The target is holo-[acyl-carrier-protein] synthase from Microbacterium.

Target sequence: MIIGIGVDMVDIERFEGQIARSPRLMERLFTAHERALPLRSLAARYAAKESLIKALGGSDGVRWQEIEVPRLGERNAPQFVITGDTAATLEARGIAHSHLSLSHDGGLALAYTILESA

Starting minibinder: SKKEDMLLMAKMIAHAYKSDPEAFKEEFKQMSEKEQEEDLSFLKFGRENDPNFPLSEKDLKELLKISKVPGNQ

Predicted structure:
């Protein structure tokens, strides 16, 4: 059963500009593994995490650093890796599966999240 | 647009706070008055313009209290 759906779009140049303005956000918003990626890829991951929060209906019980979107091979669907208190929040909500789709076009990064029960 | 730029920055700062509020507060205290004022201005904008803004009024007041920004009471 679908519990929630979220979508988010991020202007890549706007994202890059905000990181350039406040570089400390890199360490605050992204895991060590994610920070090795290009800023364009980080814009997509920001959109992914926002879309997850929208699918949850808010940020209560969600810690941004506990959400990771690892780099996978070209043919693999993107996935969330969720740990800690955030994982417990999802489990308490009856969420058993998360699905993520990413797209880039026209200077935009788009992320789409579906959350399902068992 | 400039409003979209401000909202994105506001959300990024708010998510950073929510991820680890105590670590954020320790770093925030060490920032310059100008940097603190900018962050506070973004967070105020976010609360005014996003009904689901991640940072609460209570959290914003706590950041104001520990800030160097003149005129906070």
């Amino acid at each position: 059963m679908i519990i929630g759906i979220g979508v988010d779009m991020v202007d890549i140049e706007r994202f890059e500009g905000q990181i350039a303005r406040s570089p400390r956000l890199m360490e605050r918003l992204f895991t060590a593994h994610e920070r090795a990626l290009p800023l364009r890829s980080l814009a997509a991951r920001y959109a992914a995490k926002e879309s997850l929060i929208k699918a949850l209906g808010g940020s209560d019980g969600v810690r941004w650093q506990e959400i990771e979107v690892p780099r996978l091979g070209e043919r693999n669907a993107p996935q969330f890796v969720i740990t800690g208190d955030t994982a417990a929040t999802l489990e308490a909500r009856g969420i058993a599966h998360s699905h993520l789709s990413l797209s880039h076009d026209g200077g935009l990064a788009l992320a789409y999240t579906i959350l399902e029960s068992a | 647009s400039k409003k979209e730029d401000m909202l994105l920055m506001a959300k990024m700062i708010a998510h950073a706070y929510k991820s680890d509020p105590e670590a954020f507060k320790e770093e925030f205290k060490q920032m310059s008055e100008k940097e603190q004022e900018e962050d506070l201005s973004f967070l105020k904008f976010g609360r005014e313009n996003d009904p689901n803004f991640p940072l609460s009024e209570k959290d914003l007041k706590e950041l104001l209290k520990i800030s160097k920004v003149p005129g906070n009471q």

Every structure and every effect on binding below is a computed best guess, and none has been measured.

Step 1. Is binding preserved, improved or reduced after changing the binder's Asp5 to Ile, Met12 to Ile and His15 to Lys? All sit on its first helix. On the target, Asp5 pairs with Arg14, Met12 nestles among Phe15, Gln18, Ile19, Leu25, Leu29 and Tyr46, and His15 hydrogen-bonds to Glu50.

Prediction: Greatly reduced. No reliable bound structure emerges, so there are no new contacts to read. Disturbing a hydrophobic anchor and its polar neighbours together may be too much. The starting design remains the parent, the best so far, on which the next substitutions are made.

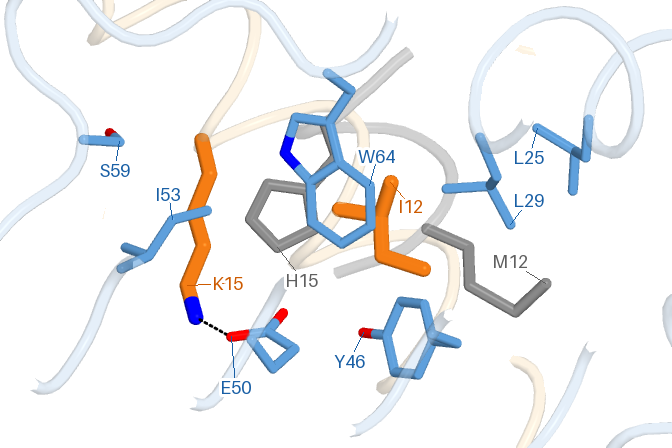
Met12 to Ile and His15 to Lys, with old side chains gray, new ones orange, and target residues including Leu25, Tyr46 and Glu50 blue. In every panel, a dashed line is a polar contact in that particular model; a bond that most other predictions lack is treated as absent in the text.

Step 2. How do Asp5 to Glu, Leu8 to Arg and Glu27 to Tyr affect recognition of the target? Asp5 pairs with target Arg14, Leu8 lies against target Arg14, Phe15, Gln18 and Tyr46, and Glu27 forms salt bridges with target Arg24 and Arg28.

Prediction: Recognition suffers badly. Glu5 keeps the old contacts. Arg8 reaches target Asp8 but leaves Phe15, while Tyr27 rests on target Arg24 with neither salt bridge. Lost hydrophobic packing and lost charge pairing could both contribute.

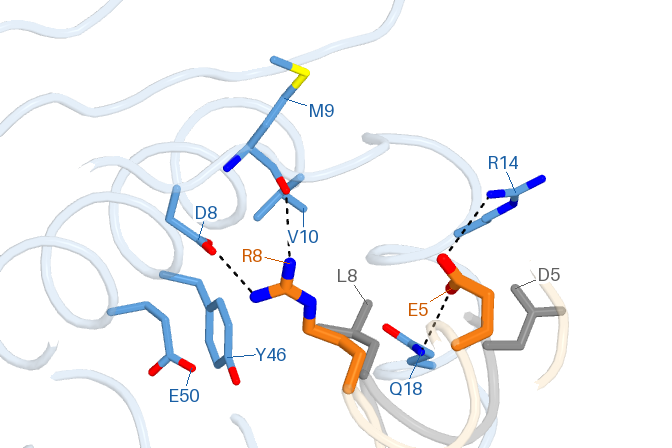
Leu8 to Arg and Asp5 to Glu, near target Asp8, Arg14, Gln18 and Tyr46.

Step 3. True or false: Met9 to Arg, Ser19 to Leu and Glu35 to Phe would boost affinity? Met9 touches target Gln18, Arg21, Ser22 and Leu25, Ser19 hydrogen-bonds to the backbone of target Gln65, and Glu35 pairs with target Arg24.

Prediction: False; expected affinity falls sharply. The binder has no dependable placement. Possible causes include a positive charge beside target Arg21 and the removal of two polar contacts.

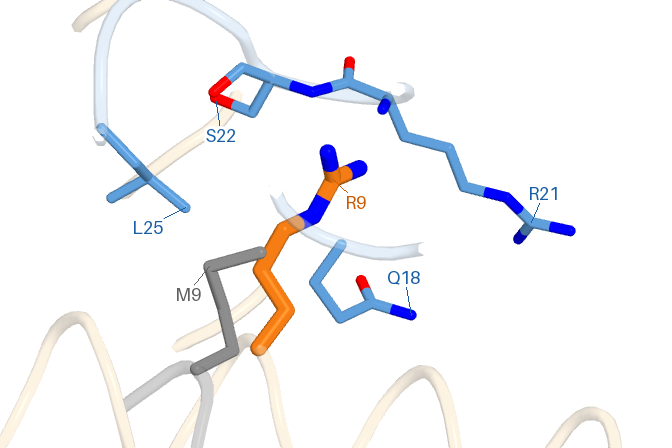
Met9 to Arg, beside target Gln18, Arg21, Ser22 and Leu25.

Step 4. What happens to binding with Lys18 to Leu? This first-helix lysine only grazes the target loop carrying Ser59, Asp60, Val62 and Arg63.

Prediction: It is roughly unchanged. Leucine skims the same loop, which suggests that this position contributes little here. The parent stays.

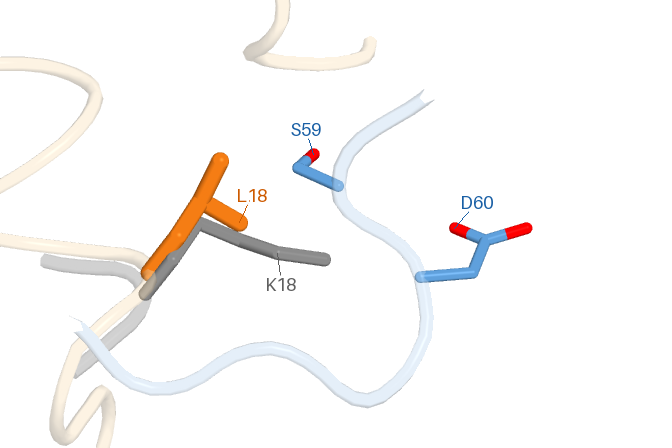
Lys18 to Leu, near target Ser59 and Asp60.

Step 5. Is it true that Glu27 to Leu would leave binding unaffected? From the binder's second helix, Glu27 pairs with target Arg24 and Arg28.

Prediction: No, binding would drop. Leu27 only brushes target Arg28. Binder Asp39 picks up a salt bridge to target Arg24, but that apparently cannot replace an acid serving both arginines.

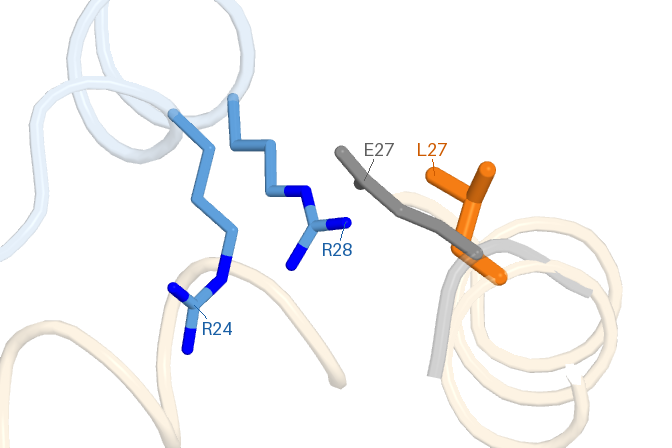
Glu27 to Leu, with target Arg24 and Arg28.

Step 6. Suppose we introduce His15 to Asn: what happens to binding? The histidine sits against target Tyr46, Glu50 and Trp64, with a hydrogen bond to Glu50.

Prediction: Binding increases. Asn15 hydrogen-bonds to both Tyr46 and Glu50 on the target and still touches Trp64. Nearby, binder Asp20 gains a salt bridge to target Arg63. The compact amide, able to donate and accept hydrogen bonds, probably fits these polar groups better than the ring. This design becomes the parent.

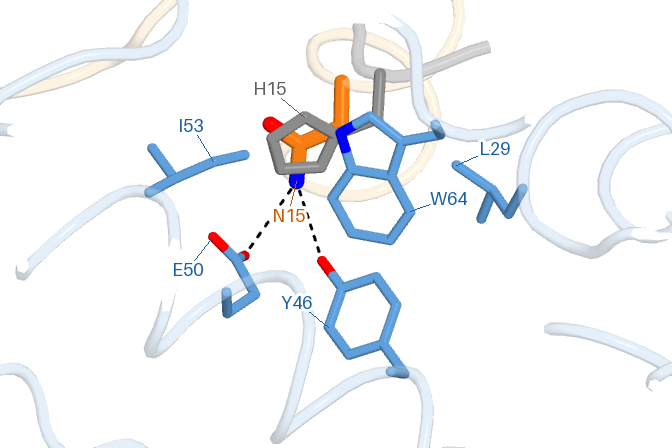
His15 to Asn, among target Tyr46, Glu50 and Trp64.

Step 7. Is binding preserved, improved or reduced following Ala23 to Gln? This second-helix alanine hydrogen-bonds to target Arg28 through its backbone.

Prediction: Preserved. Gln23 makes no lasting contact, but binder Phe24 now leans on target Arg28, perhaps compensating. The substitution is not kept.

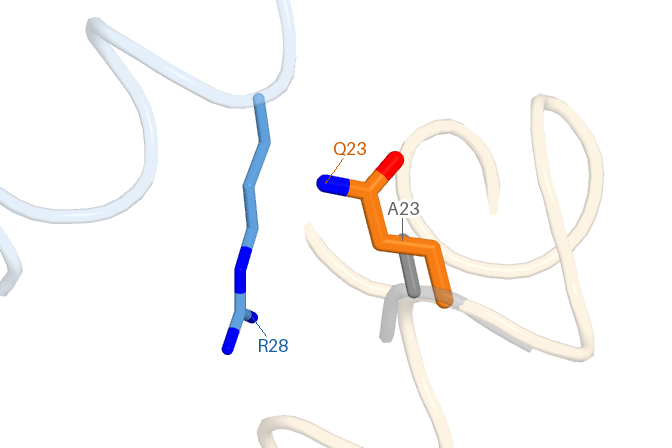
Ala23 to Gln, near target Arg28.

Step 8. What do Ala16 to Thr, Met31 to Ile and Phe42 to Leu do to recognition? The old residues rest against target Arg28, Arg24 and Arg21, respectively.

Prediction: Recognition suffers heavily. Thr16 adds contacts with target Leu25 and Leu29, but Ile31 hardly reaches its arginine and Leu42 loses steady contact. That lost packing may matter, as may putting a beta-branched threonine in a helix; the effects cannot be separated.

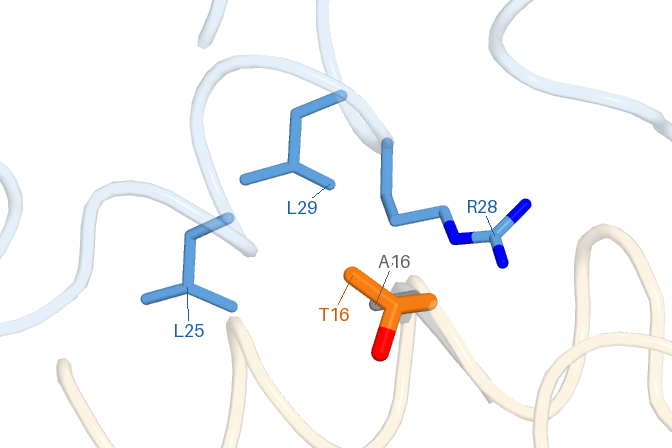
Ala16 to Thr, facing target Leu25, Arg28 and Leu29.

Step 9. True or false: Asn15 to Lys, Lys18 to Gln and Asp39 to Gln would raise affinity? In this parent, Asn15 hydrogen-bonds to target Tyr46 and Glu50, Lys18 pairs with target Asp60, and Asp39 with target Arg24.

Prediction: False; modelled affinity goes far down. Lys15 forms a salt bridge with target Glu50 but loses the bond to Tyr46, and both glutamines make only glancing contact. The new charge pair seems a poor trade for what is given up.

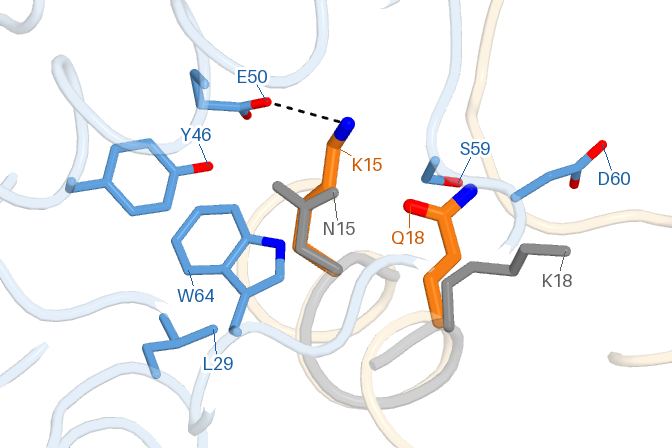
Asn15 to Lys and Lys18 to Gln, near target Tyr46, Glu50, Asp60 and Trp64.

Step 10. What happens if we go with Leu8 to Tyr, Glu27 to Ser and Phe42 to Met? Leu8's partners include target Phe15 and Tyr46, Glu27 pairs with target Arg28, and Phe42 lies against target Arg21.

Prediction: Binding gets much weaker. Tyr8 misses target Tyr46, Ser27 offers target Arg28 a hydrogen bond in place of a salt bridge, and Met42 finds no stable partner. Any of these could contribute.

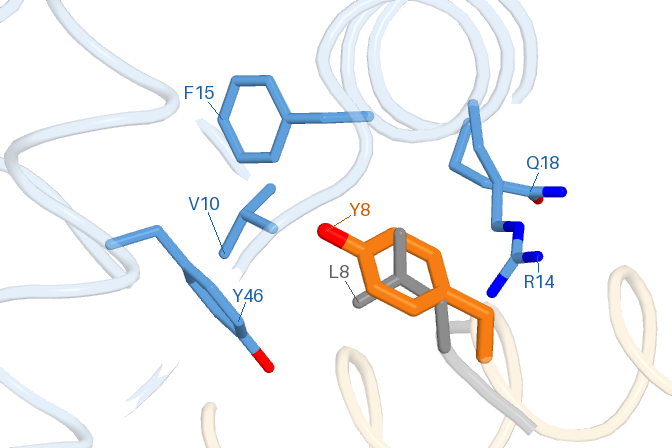
Leu8 to Tyr, among target Arg14, Phe15, Gln18 and Tyr46.

Step 11. Would Ala16 to Tyr leave binding unaffected? This small first-helix residue touches target Arg28.

Prediction: No, binding would drop steeply. Tyr16 still touches that arginine, but binder Ala23 loses its hydrogen bond to it and Glu27 its packing. Binder Met31 also comes off target Arg24. The ring may unsettle its neighbours in this parent.

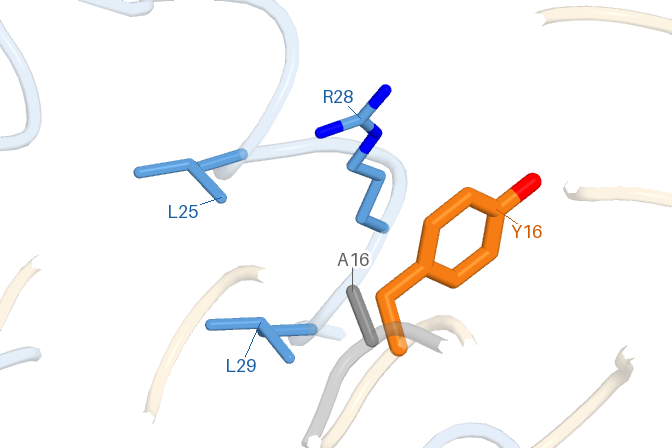
Ala16 to Tyr, facing target Leu25, Arg28 and Leu29.

Step 12. Say we introduce Leu8 to Ile: how does binding respond? The leucine contacts target Arg14, Phe15, Gln18 and Tyr46.

Prediction: Binding decreases sharply. Ile8 keeps target Arg14 and Gln18 but loses both aromatic rings. Leucine and isoleucine are equal in size and similarly greasy, so shape is the likely cause: branching nearer the backbone leaves less bulk at the tip.

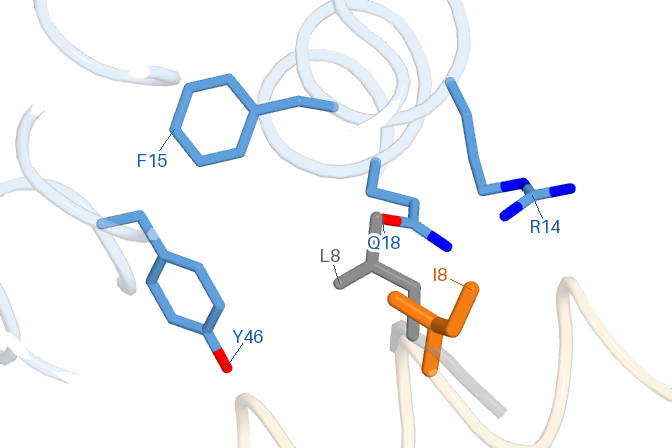
Leu8 to Ile, among target Arg14, Phe15, Gln18 and Tyr46.

Step 13. Is binding preserved, improved or reduced following Lys11 to Arg, Asp39 to Asn and Arg47 to Leu? Lys11 just grazes target Tyr46 and Glu50. On the binder's third helix, Asp39 pairs with target Arg24, while Arg47 has no regular target partner.

Prediction: Improved. Arg11 forms a salt bridge with target Glu50. Asn39 and Leu47 make no lasting target contact, and binder Glu27 and Glu35 take over pairing with target Arg24. Arginine's longer reach is a plausible explanation, though no substitution is tested alone. All three pass into the new parent.

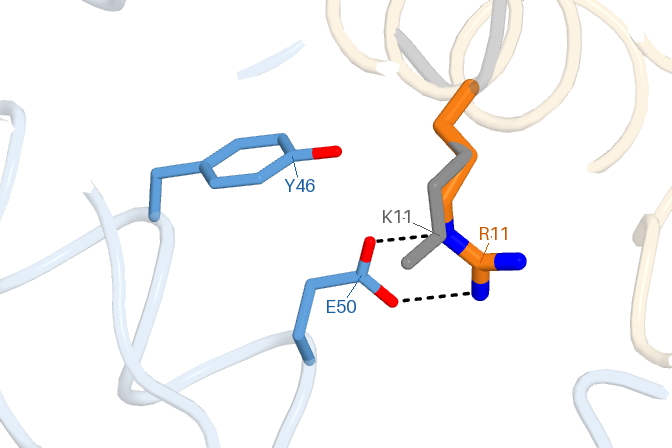
Lys11 to Arg, beside target Tyr46 and Glu50.

Step 14. How does Ala16 to Trp affect recognition? The alanine still rests against target Arg28.

Prediction: Recognition looks essentially the same. Trp16 spreads across target Arg24, Leu25 and Arg28, perhaps offsetting the lost hydrogen bond from binder Ala23. Size alone therefore seems not to explain the tyrosine result, although the parents differ. Alanine stays.

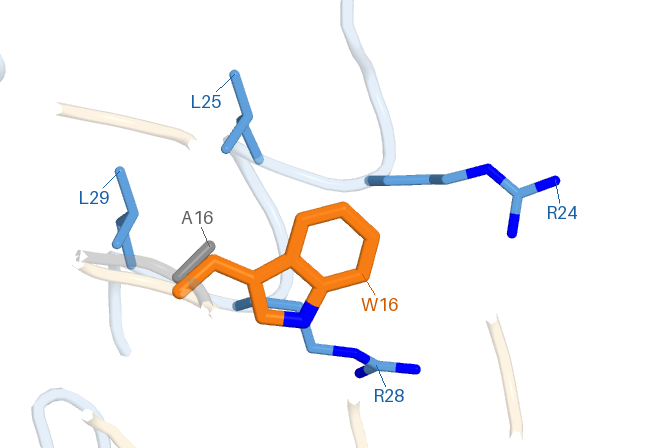
Ala16 to Trp, facing target Arg24, Leu25, Arg28 and Leu29.

Step 15. True or false: Ser1 to Trp, Glu4 to Ser and Met12 to Leu would boost affinity? Ser1 brushes target Arg14, Glu4 pairs with it, and Met12 spans the target's hydrophobic patch.

Prediction: False; computed affinity goes down. Trp1 finds target Arg21, and Ser4 hydrogen-bonds to target Arg14. Leu12 keeps target Phe15, Leu29 and Tyr46 but loses Gln18, Ile19 and Leu25. Methionine's long, flexible chain may cover the patch better, though the other substitutions could share the blame.

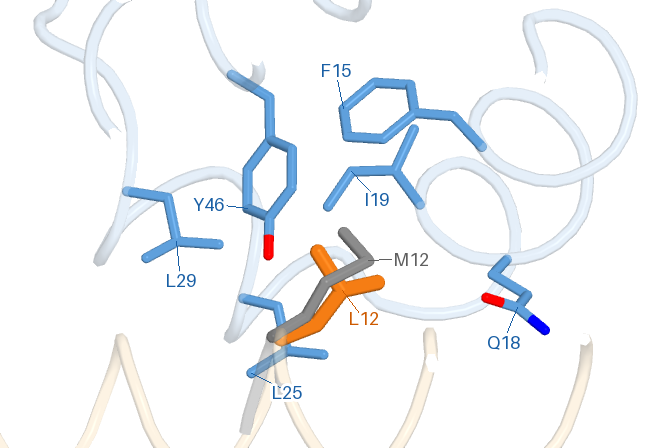
Met12 to Leu, among target Phe15, Ile19, Leu25, Leu29 and Tyr46.

Step 16. What happens to binding with Glu4 to Arg? Near the start of the first helix, Glu4 forms a salt bridge with target Arg14.

Prediction: Nothing much. Arg4 still lies against that arginine, without the salt bridge. Binder Asp5 pairs with it too, which may make Glu4 dispensable. The parent is retained.

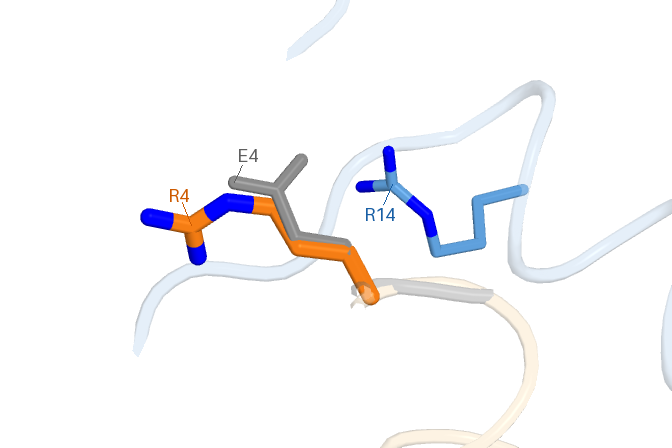
Glu4 to Arg, beside target Arg14.

Step 17. Is it true that Leu8 to Asp would leave binding unaffected? Leu8 still sits among target Arg14, Phe15, Gln18 and Tyr46.

Prediction: No, binding would fall a long way. Asp8 gains a salt bridge with target Arg14 but gives up all of leucine's packing. A short, charged side chain is probably a poor match for the aromatic rings.

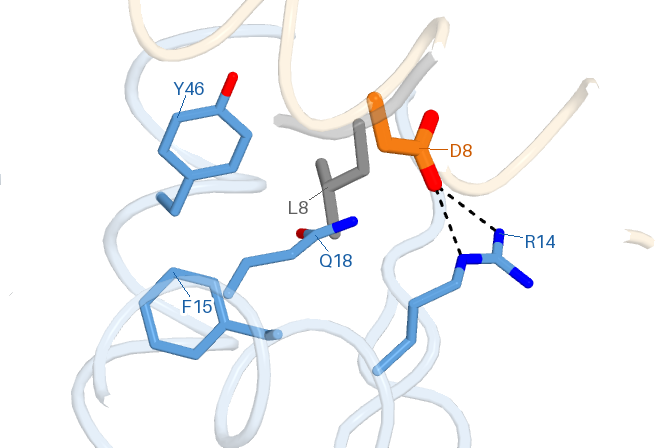
Leu8 to Asp, among target Arg14, Phe15, Gln18 and Tyr46.

Step 18. Suppose we introduce Ser1 to Gln: what happens to binding? This terminal serine has only a faint contact with target Arg14.

Prediction: Binding stays put. Glutamine makes equally light contact, as might be expected at a loose chain end, and is not kept.

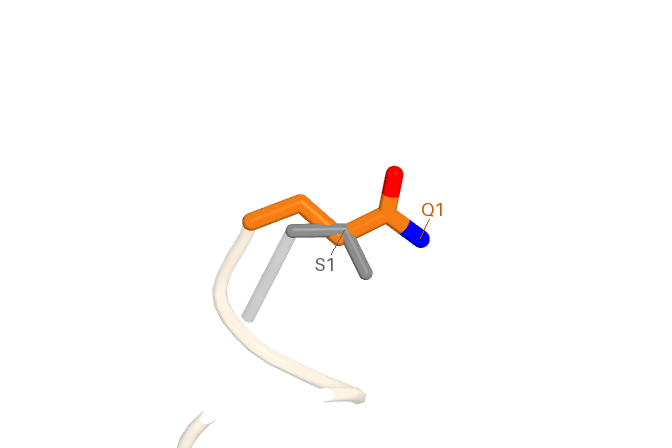
Ser1 to Gln, with no target residue close enough to show.

The best design is the one from step 13, predicted to bind far better than the start. It carries His15 to Asn, Lys11 to Arg, Asp39 to Asn and Arg47 to Leu.

Final sequence: SKKEDMLLMARMIANAYKSDPEAFKEEFKQMSEKEQEENLSFLKFGLENDPNFPLSEKDLKELLKISKVPGNQ

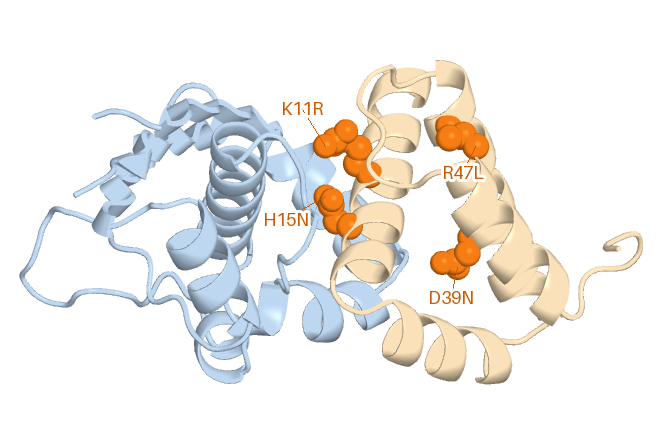
The final complex, with the target pale blue, the binder pale orange and side chains that differ from the start as orange spheres.

So what does this target want? The predictions favor a first helix with closely fitted hydrophobic side chains. Leucine at binder position 8 is the only residue tried there that packs against both Phe15 and Tyr46 of the target. Methionine at 12 covers the adjoining patch, though it is never replaced on its own. Further along, they favor polar partners for target Glu50: asparagine at 15, which also bonds to target Tyr46, and, less certainly, arginine at 11. On the second helix, they favor an acid at 27 facing target Arg24 and Arg28.

Binder positions 1, 4, 18 and 23 tolerate the single substitutions tried. Position 16 is less predictable, accepting tryptophan in one parent but not tyrosine in another, so alanine is the cautious choice. The predictions argue against reshaping or charging position 8, removing the acid at 27, and giving up snug hydrophobic packing for a new salt bridge.